A helical minibinder against a Halomonas HEAT repeat protein

How can a binder cover a greasy patch when charged side chains crowd its edges? The site on this target, a HEAT repeat-containing protein from Halomonas (possibly a single domain of it), is mostly helical, with leucine, isoleucine and alanine lying among arginines and glutamates. Burying nonpolar surface is generally favorable, whereas burying a charge without a partner is costly.

Target sequence: MSLQALLNTSVSDAQISLEGMLREHPARAARTAIDLLEVLRKREGASVRRKMAATILRKAAKALEVEA

Starting binder, 93 residues: MSDEEKELEKRAKRVDKLFIKKLRKLSRRVKKAEKRLKRAKKKKGKARKKAVAKAKKELIELTKEIIRAGLQAEIQIDRILKELRKLRKKRAA

Modelled complex:
Amino acid sequence: MSLQALLNTSVSDAQISLEGMLREHPARAARTAIDLLEVLRKREGASVRRKMAATILRKAAKALEVEA
Amino acid sequence: MSDEEKELEKRAKRVDKLFIKKLRKLSRRVKKAEKRLKRAKKKKGKARKKAVAKAKKELIELTKEIIRAGLQAEIQIDRILKELRKLRKKRAA
């Protein structure tokens, strides 16, 4: 699943996809997580995309029990 | 633009700079871990299974570190943006 596909689906489906990717394809999961961070880094982009990326990260952190 | 707004913008730039630095380090570590997984898959027998499992575990932990870094950066930026909105609302009033 590409970054564009992840950002064009629902937050819940994106989070489930990232979790499944982590179990099945952890190298792809790591690359996708880096791509999400790149979206957050670019403040000049569409604010909807940045908010979507941030929400996906918050849900993933909660599901994986990652502390901030 | 007020002095308070300038200081908040400087703070946001510092957060971004530190975040870029961390992102670069994490990206290099992911690249190395991917190479370890590739090499592990070339092994045979029980050594292959063990090395593949170890490399996959490393990539999972890196993914968690990446998520943590992103969440930490988001929290810091959100605090700065909330403060900027407050200052701009005061000026408009």
């Amino acid at each position: 699943m590409s970054l564009q596909a992840l950002l064009n689906t629902s937050v819940s489906d994106a989070q489930i996809s990232l979790e499944g990717m982590l179990r099945e394809h952890p190298a792809r999961a790591a690359r996708t997580a880096i791509d999400l961070l790149e979206v957050l880094r670019k403040r000049e982009g569409a604010s909807v995309r940045r908010k979507m990326a941030a929400t996906i990260l918050r849900k993933a952190a909660k599901a994986l029990e990652v502390e901030a | 633009m007020s002095d308070e707004e300038k200081e908040l913008e400087k703070r946001a730039k510092r957060v971004d700079k530190l975040f870029i630095k961390k992102l670069r380090k994490l990206s290099r570590r992911v690249k190395k871990a991917e190479k370890r997984l590739k090499r592990a898959k070339k092994k045979k027998g029980k050594a292959r299974k063990k090395a593949v499992a170890k490399a996959k575990k490393e990539l999972i932990e890196l993914t968690k570190e990446i998520i943590r870094a992103g969440l930490q950066a988001e929290i810091q930026i959100d605090r700065i943006l909330k403060e900027l909105r407050k200052l701009r609302k005061k000026r408009a009033a």

Nothing was measured in a laboratory: the structures were predicted, and each effect was judged from a computed assessment of the interface.

At the start, the binder's first helix laid Phe19, Ile20, Leu23 and Val30 along the target stretch from Ala30 to Arg41. Its second helix, from Lys56 to Glu74, reached from target Leu22 and Pro26 across to the target's C-terminal end. Each mutant was made from, and compared with, the best design so far, called the parent.

1. The first mutant, p.Glu34Trp, ranked worse than the starting design. Glu34, on the binder's first helix, had rested against target Ala27 and formed a salt bridge with target Arg31. With tryptophan there, no reliable complex was predicted. A bulky, neutral indole cannot supply the countercharge, so the lost ion pair, crowding or both may have been responsible.

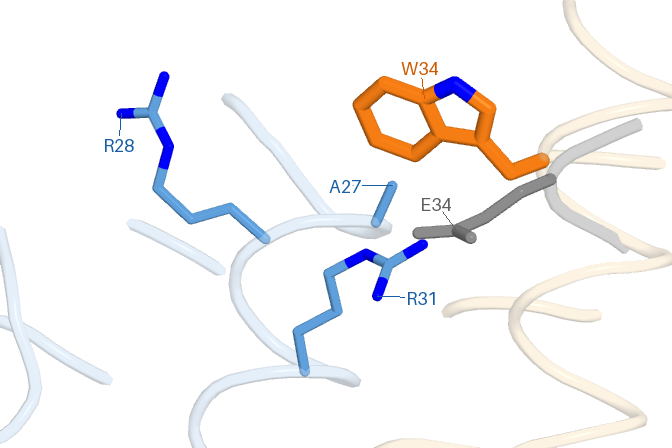
The p.Glu34Trp mutant laid onto the parent's pose near target Ala27, Arg28 and Arg31, with the old side chain gray, the new one orange and target residues blue. Here and below, any dashes link polar atoms that lie close in one sampled model; the description keeps to bonds found in a majority of the models.

2. The mutation p.Leu59Val also ranked worse. On the second helix, Leu59 had covered target Pro26 and Ala27, and the valine mutant could not be placed with confidence. Valine is nonpolar too, but it is shorter and its β-branching suits helices less well. Greasiness alone was apparently insufficient here.

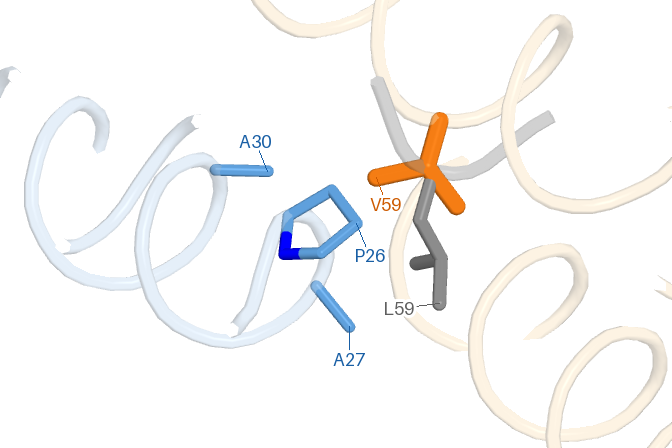
The p.Leu59Val site with target Pro26, Ala27 and Ala30.

3. With p.Ser27Lys, the design ranked better and became the parent. Ser27, in the first helix, had only grazed target Ile34. Lysine lay against that isoleucine and formed a salt bridge with target Glu38, while binder Glu74 gained one with target Arg50. A hydrocarbon stem ending in a positive charge plausibly suited a spot where a nonpolar residue adjoins an acid.

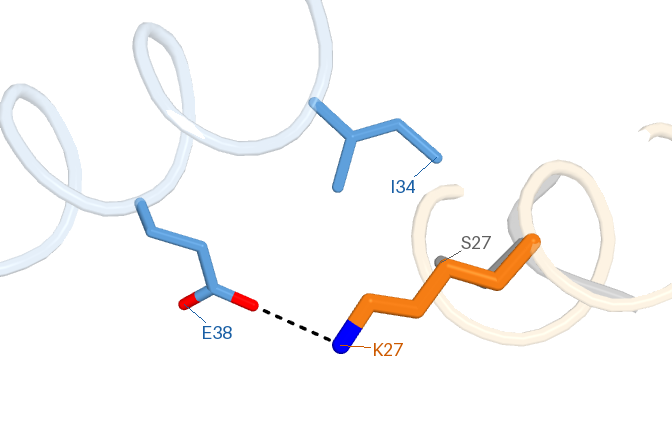
The p.Ser27Lys site with target Ile34 and Glu38.

4. The double mutant p.Glu74Asp/p.Asp78Asn ranked better, and both second-helix mutations were carried forward. The shorter Asp74 gave up the salt bridge to target Arg50 and merely brushed target Leu40 and Ala54. Position 78 had no lasting target contact before or after. These contacts did not explain the gain. Removing a negative charge at 78 may have mattered, but neither mutation could be credited alone.

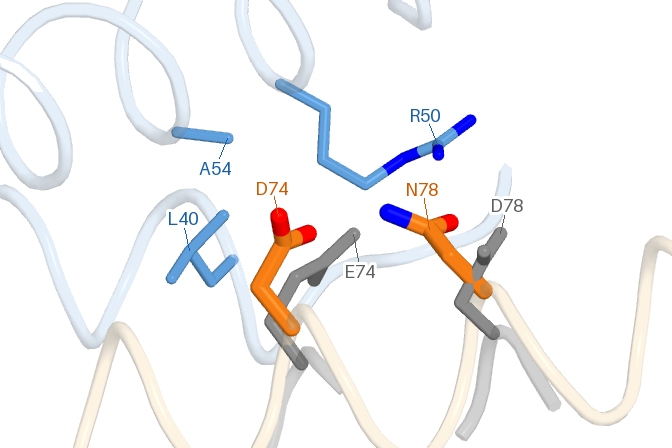
The p.Glu74Asp/p.Asp78Asn sites with target Leu40, Arg50 and Ala54.

5. A far worse ranking followed p.Leu23Phe. Leu23, on the first helix, had nestled against target Leu37 and Glu38, whereas phenylalanine kept only Leu37 and the binder shifted. Binder Phe19 lost target Leu37, and binder Thr63 lost both its contact with target Ala29 and its hydrogen bond to the backbone of target Ala30. New contacts, including a salt bridge from binder Asp16 to target Arg41, did not compensate. The rigid ring probably fitted poorly in leucine's space.

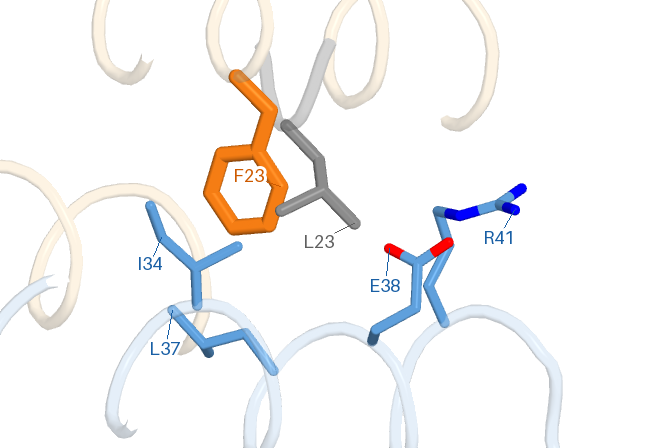
The p.Leu23Phe site with target Ile34, Leu37, Glu38 and Arg41.

6. The pair p.Ile60Val/p.Ile75Met ranked worse. Both lay on the second helix, where valine preserved Ile60's contact with target Leu22 and methionine lost Ile75's faint touch on target Ala68. Binder Leu71 gained target Leu57, but binder Thr63 came away from target Ala29. Trimming position 60 may have loosened the fit, although the two effects were not separated.

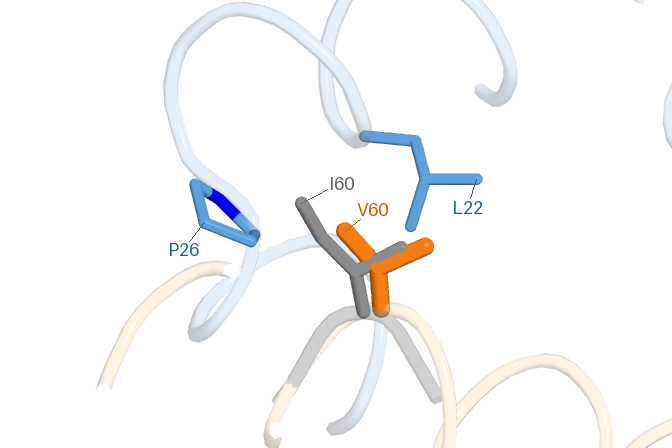
The p.Ile60Val site with target Leu22 and Pro26.

7. The mutant p.Lys27Trp/p.Leu37Ile ranked worse as well. Tryptophan spread over target Ala30, Arg31 and Ile34 but gave up the salt bridge to target Glu38. Farther along the first helix, position 37 lost its marginal contact with target Ala27. The binder moved, making some new contacts but pulling its Phe19 and Leu23 off target Leu37, and Leu23 off target Glu38. The indole may have gained local coverage at its neighbors' expense, though it was not tested alone.

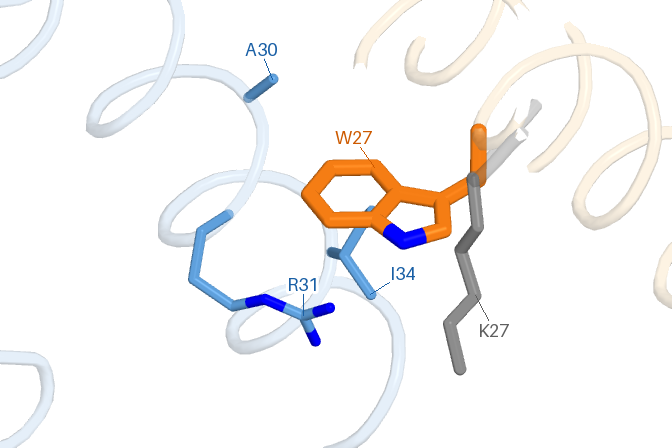
The p.Lys27Trp site with target Ala30, Arg31 and Ile34, the old binder laid onto the new pose.

8. On its own, p.Lys56Leu ranked far worse. Lys56, at one end of the second helix's contact strip, had leaned on target Pro26, and leucine left no dependable predicted pose. Leucine might seem a natural partner for proline, but this position apparently needed greater reach, a charged tip or both.

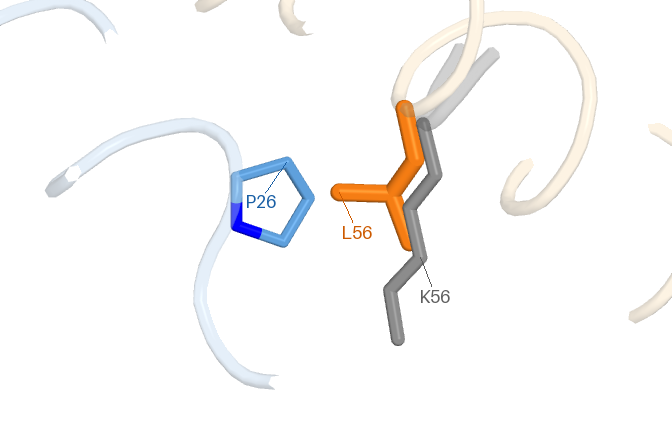
The p.Lys56Leu mutant laid onto the parent's pose beside target Pro26.

9. Next, p.Ile60Asn ranked worse. Where isoleucine had sat against target Leu22, asparagine only skimmed Leu22 and Pro26, and binder Thr63 again lost target Ala29. A short polar amide offers little to a hydrocarbon surface. This single mutation supported the inference that position 60 needed nonpolar bulk.

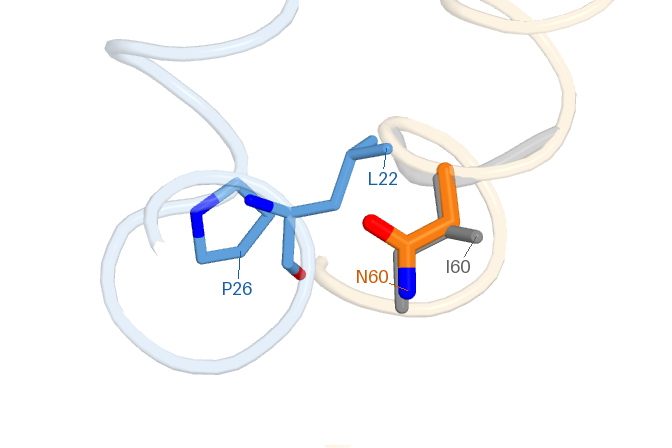
The p.Ile60Asn site with target Leu22 and Pro26.

10. The double reversion p.Lys27Ser/p.Asp74Glu ranked worse. Ser27 lost the salt bridge to target Glu38 and had only glancing contact with target Arg31 and Ile34. Glu74 recovered its bridge to target Arg50, while binder Thr63 lost target Ala29. The result agreed with the earlier benefit of Lys27, without isolating position 74. Trading one salt bridge for another was no guarantee of an equal ranking.

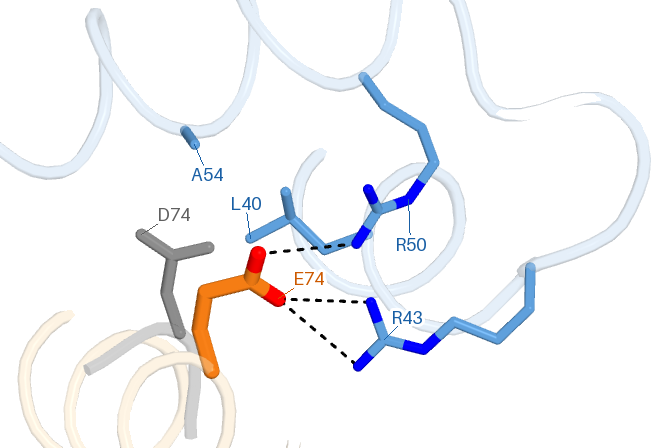
The p.Asp74Glu site with target Leu40, Arg43, Arg50 and Ala54.

11. The ranking was far worse for p.Asp74Ala. Aspartate had only brushed target Leu40 and Ala54, and alanine still brushed Leu40. Yet binder Leu23 lost target Leu37, and binder Thr63 lost target Ala29 and its hydrogen bond to target Ala30. Binder Glu34 and Leu71 gained contacts with target Ala27 and Leu57, respectively. So small a local change hardly explained the drop, but an acid may have helped orient the binder on this arginine-rich surface.

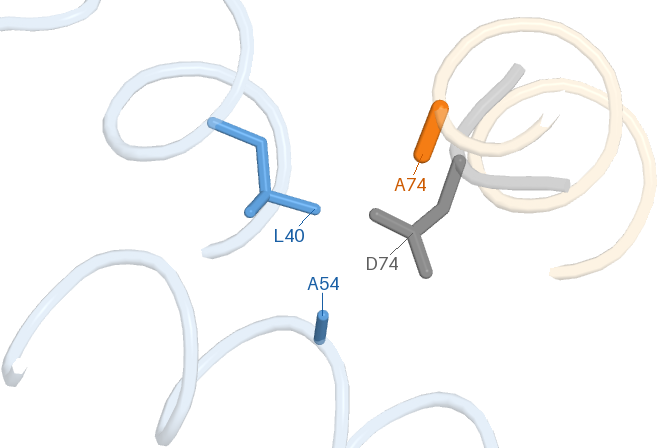
The p.Asp74Ala site with target Leu40 and Ala54.

12. The combination p.Ile60Ser/p.Lys64Met ranked far worse. Ile60 had contacted target Leu22, and Lys64, one helical turn on, had lain against target Val66. The mutant had no trustworthy pose. Small, polar serine fitted the pattern of losses at position 60, but removing the charge at 64 could also have contributed.

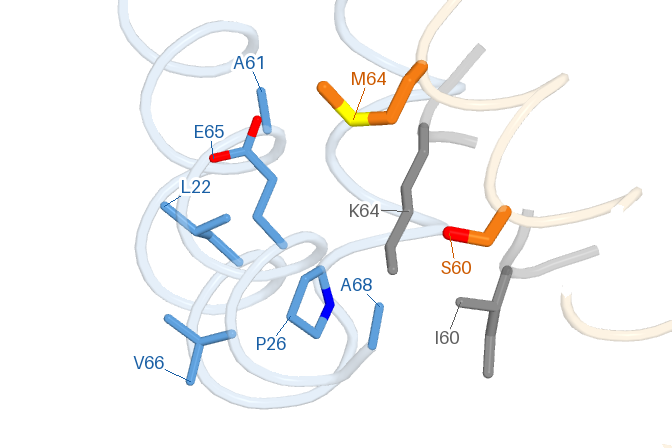
The p.Ile60Ser/p.Lys64Met sites with target Leu22, Pro26, Ala61, Glu65, Val66 and Ala68.

13. Likewise, p.Leu59Asn/p.Leu71Phe ranked far worse. On the second helix, Leu59 had covered target Pro26 and Ala27, while Leu71 had met target Arg58 and Ala68. The prediction no longer settled on a convincing arrangement. Asparagine probably covered the proline poorly and phenylalanine may have been too large, but the blame could not be divided.

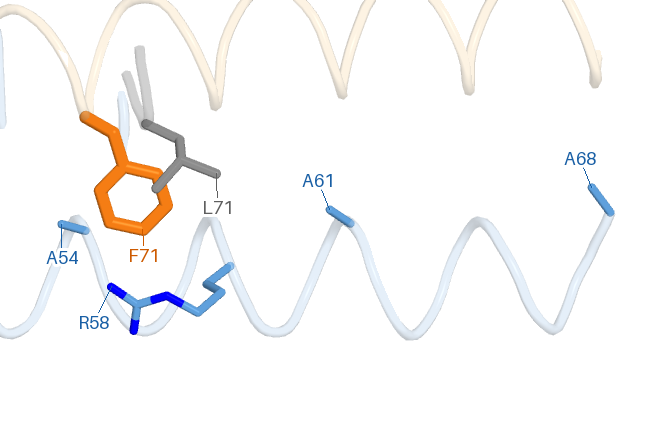
The p.Leu71Phe site with target Ala54, Arg58, Ala61 and Ala68.

14. The mutant p.Ile66Ala ranked far worse. From the middle of the interface, Ile66 had reached target Ala30, Ala33, Ile34 and Leu37, and without it the binder could not be confidently positioned. Alanine favors helices, so the likelier cause was a hollow left in the nonpolar center. Small target alanines leave room that a partner's larger side chain can fill.

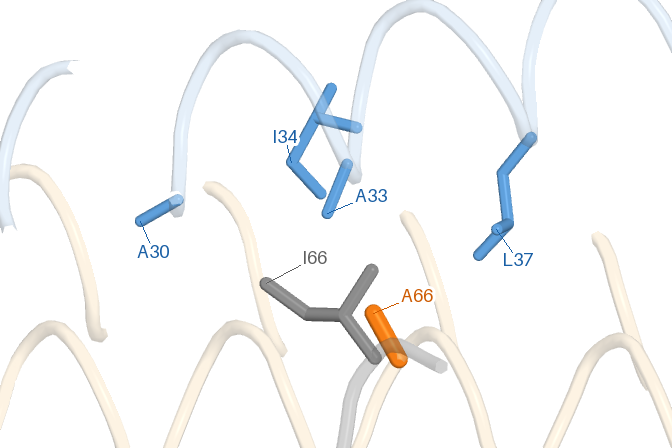
The p.Ile66Ala mutant laid onto the parent's pose, with target Ala30, Ala33, Ile34 and Leu37.

15. The mutation p.Ala73Phe ranked better and gave the new parent. Ala73, on the second helix, had made no persistent contact with the target, whereas phenylalanine reached target Leu40. The ring probably extended the buried nonpolar surface. Unlike the phenylalanine at position 23, it displaced no side chain that was already in contact with the target.

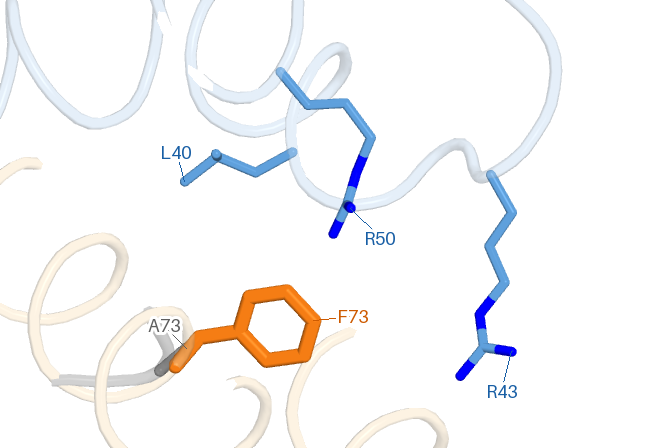
The p.Ala73Phe site with target Leu40, Arg43 and Arg50.

16. With p.Lys56Arg/p.Arg85Lys, the design ranked about level with the parent, which was retained. Arg56 kept the contact with target Pro26 and added a hydrogen bond to the backbone of target Arg23. Position 85, late in the second helix, stayed clear of the target with either residue. Both swaps conserved length roughly and charge exactly, which may explain the tolerance.

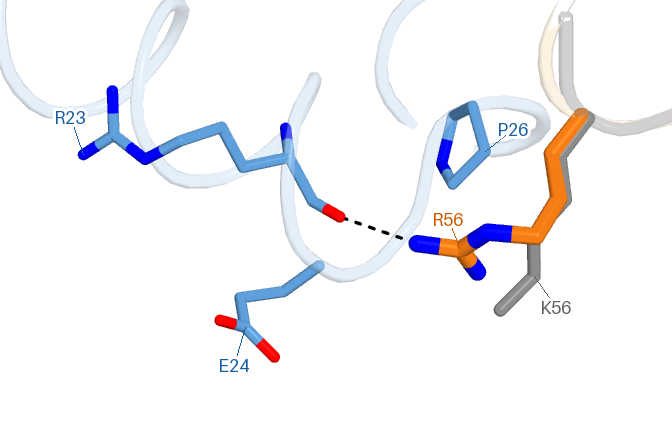
The p.Lys56Arg site with target Arg23, Glu24 and Pro26.

17. The mutant p.Phe73Tyr/p.Ile75Pro ranked much the same as the parent and was not adopted. Tyrosine held on to target Leu40 and also met target Arg41, and binder Asp74 settled against target Leu40. Proline lost Ile75's slight contact with target Ala68. Either aromatic ring seemed able to cover the leucine, but proline usually disturbs a helix, so a gain and a loss might have cancelled.

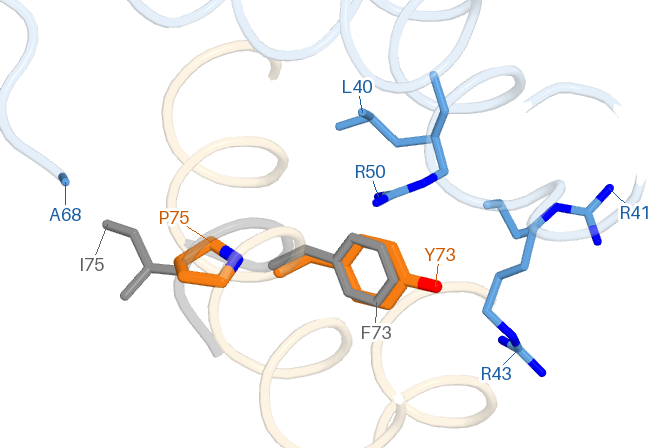
The p.Phe73Tyr/p.Ile75Pro sites with target Leu40, Arg41, Arg43, Arg50 and Ala68.

18. Tested alone, p.Lys56Arg left the ranking essentially unchanged, and the parent stood. Arginine again lay on target Pro26, as lysine had, and hydrogen-bonded to the backbone of target Arg23. The extra bond brought no evident benefit. Set beside the leucine mutant, this suggested that either long, basic side chain would serve.

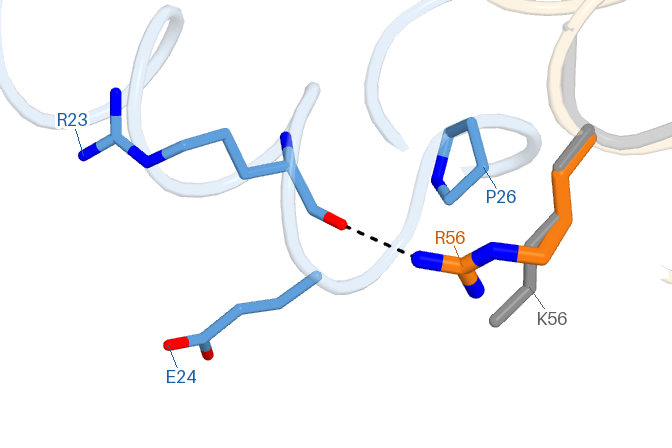
The p.Lys56Arg site on its own, with target Arg23, Glu24 and Pro26.

The best design overall was mutant 15, which carried p.Ser27Lys/p.Ala73Phe/p.Glu74Asp/p.Asp78Asn. It ranked far better than the start, and its interface was predicted with confidence. In this complex, binder Asp74 formed a salt bridge with target Arg58, and binder Asp16 formed one with target Arg43.

Final sequence: MSDEEKELEKRAKRVDKLFIKKLRKLKRRVKKAEKRLKRAKKKKGKARKKAVAKAKKELIELTKEIIRAGLQFDIQINRILKELRKLRKKRAA

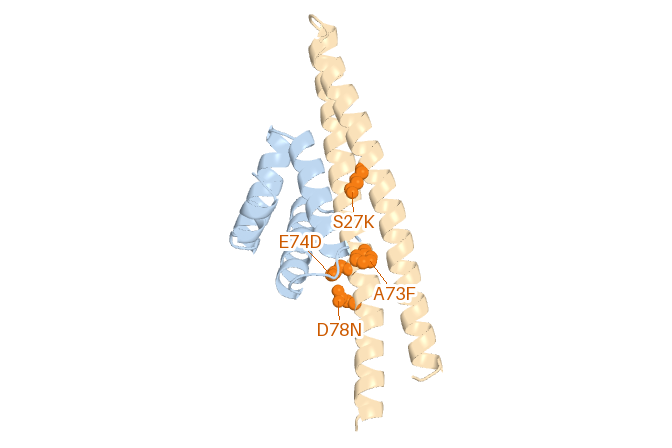
The whole final complex, with the target pale blue, the binder pale orange and side chains that differ from the start as orange spheres.

For this target, the predictions favored a closely fitted aliphatic center: binder Ile66 over target Ala30, Ala33, Ile34 and Leu37, binder Leu23 against target Leu37, binder Leu59 on target Pro26 and Ala27, and binder Ile60 on target Leu22. Binder Thr63 sat among them, and its hold on target Ala29 or Ala30 slipped in several mutants that ranked worse. An aromatic ring at binder position 73 usefully extended the coverage to target Leu40.

Around that center, they favored charged side chains on the binder: lysine at 27 for target Glu38, glutamate at 34 for target Arg31, lysine or arginine at 56 beside target Pro26, and aspartate at 74 near the target's arginines. They argued against smaller or polar residues at 59 and 60, against alanine at 66 or 74, against leucine at 56, and against bulky rings at 23, 34 and possibly 27 and 71.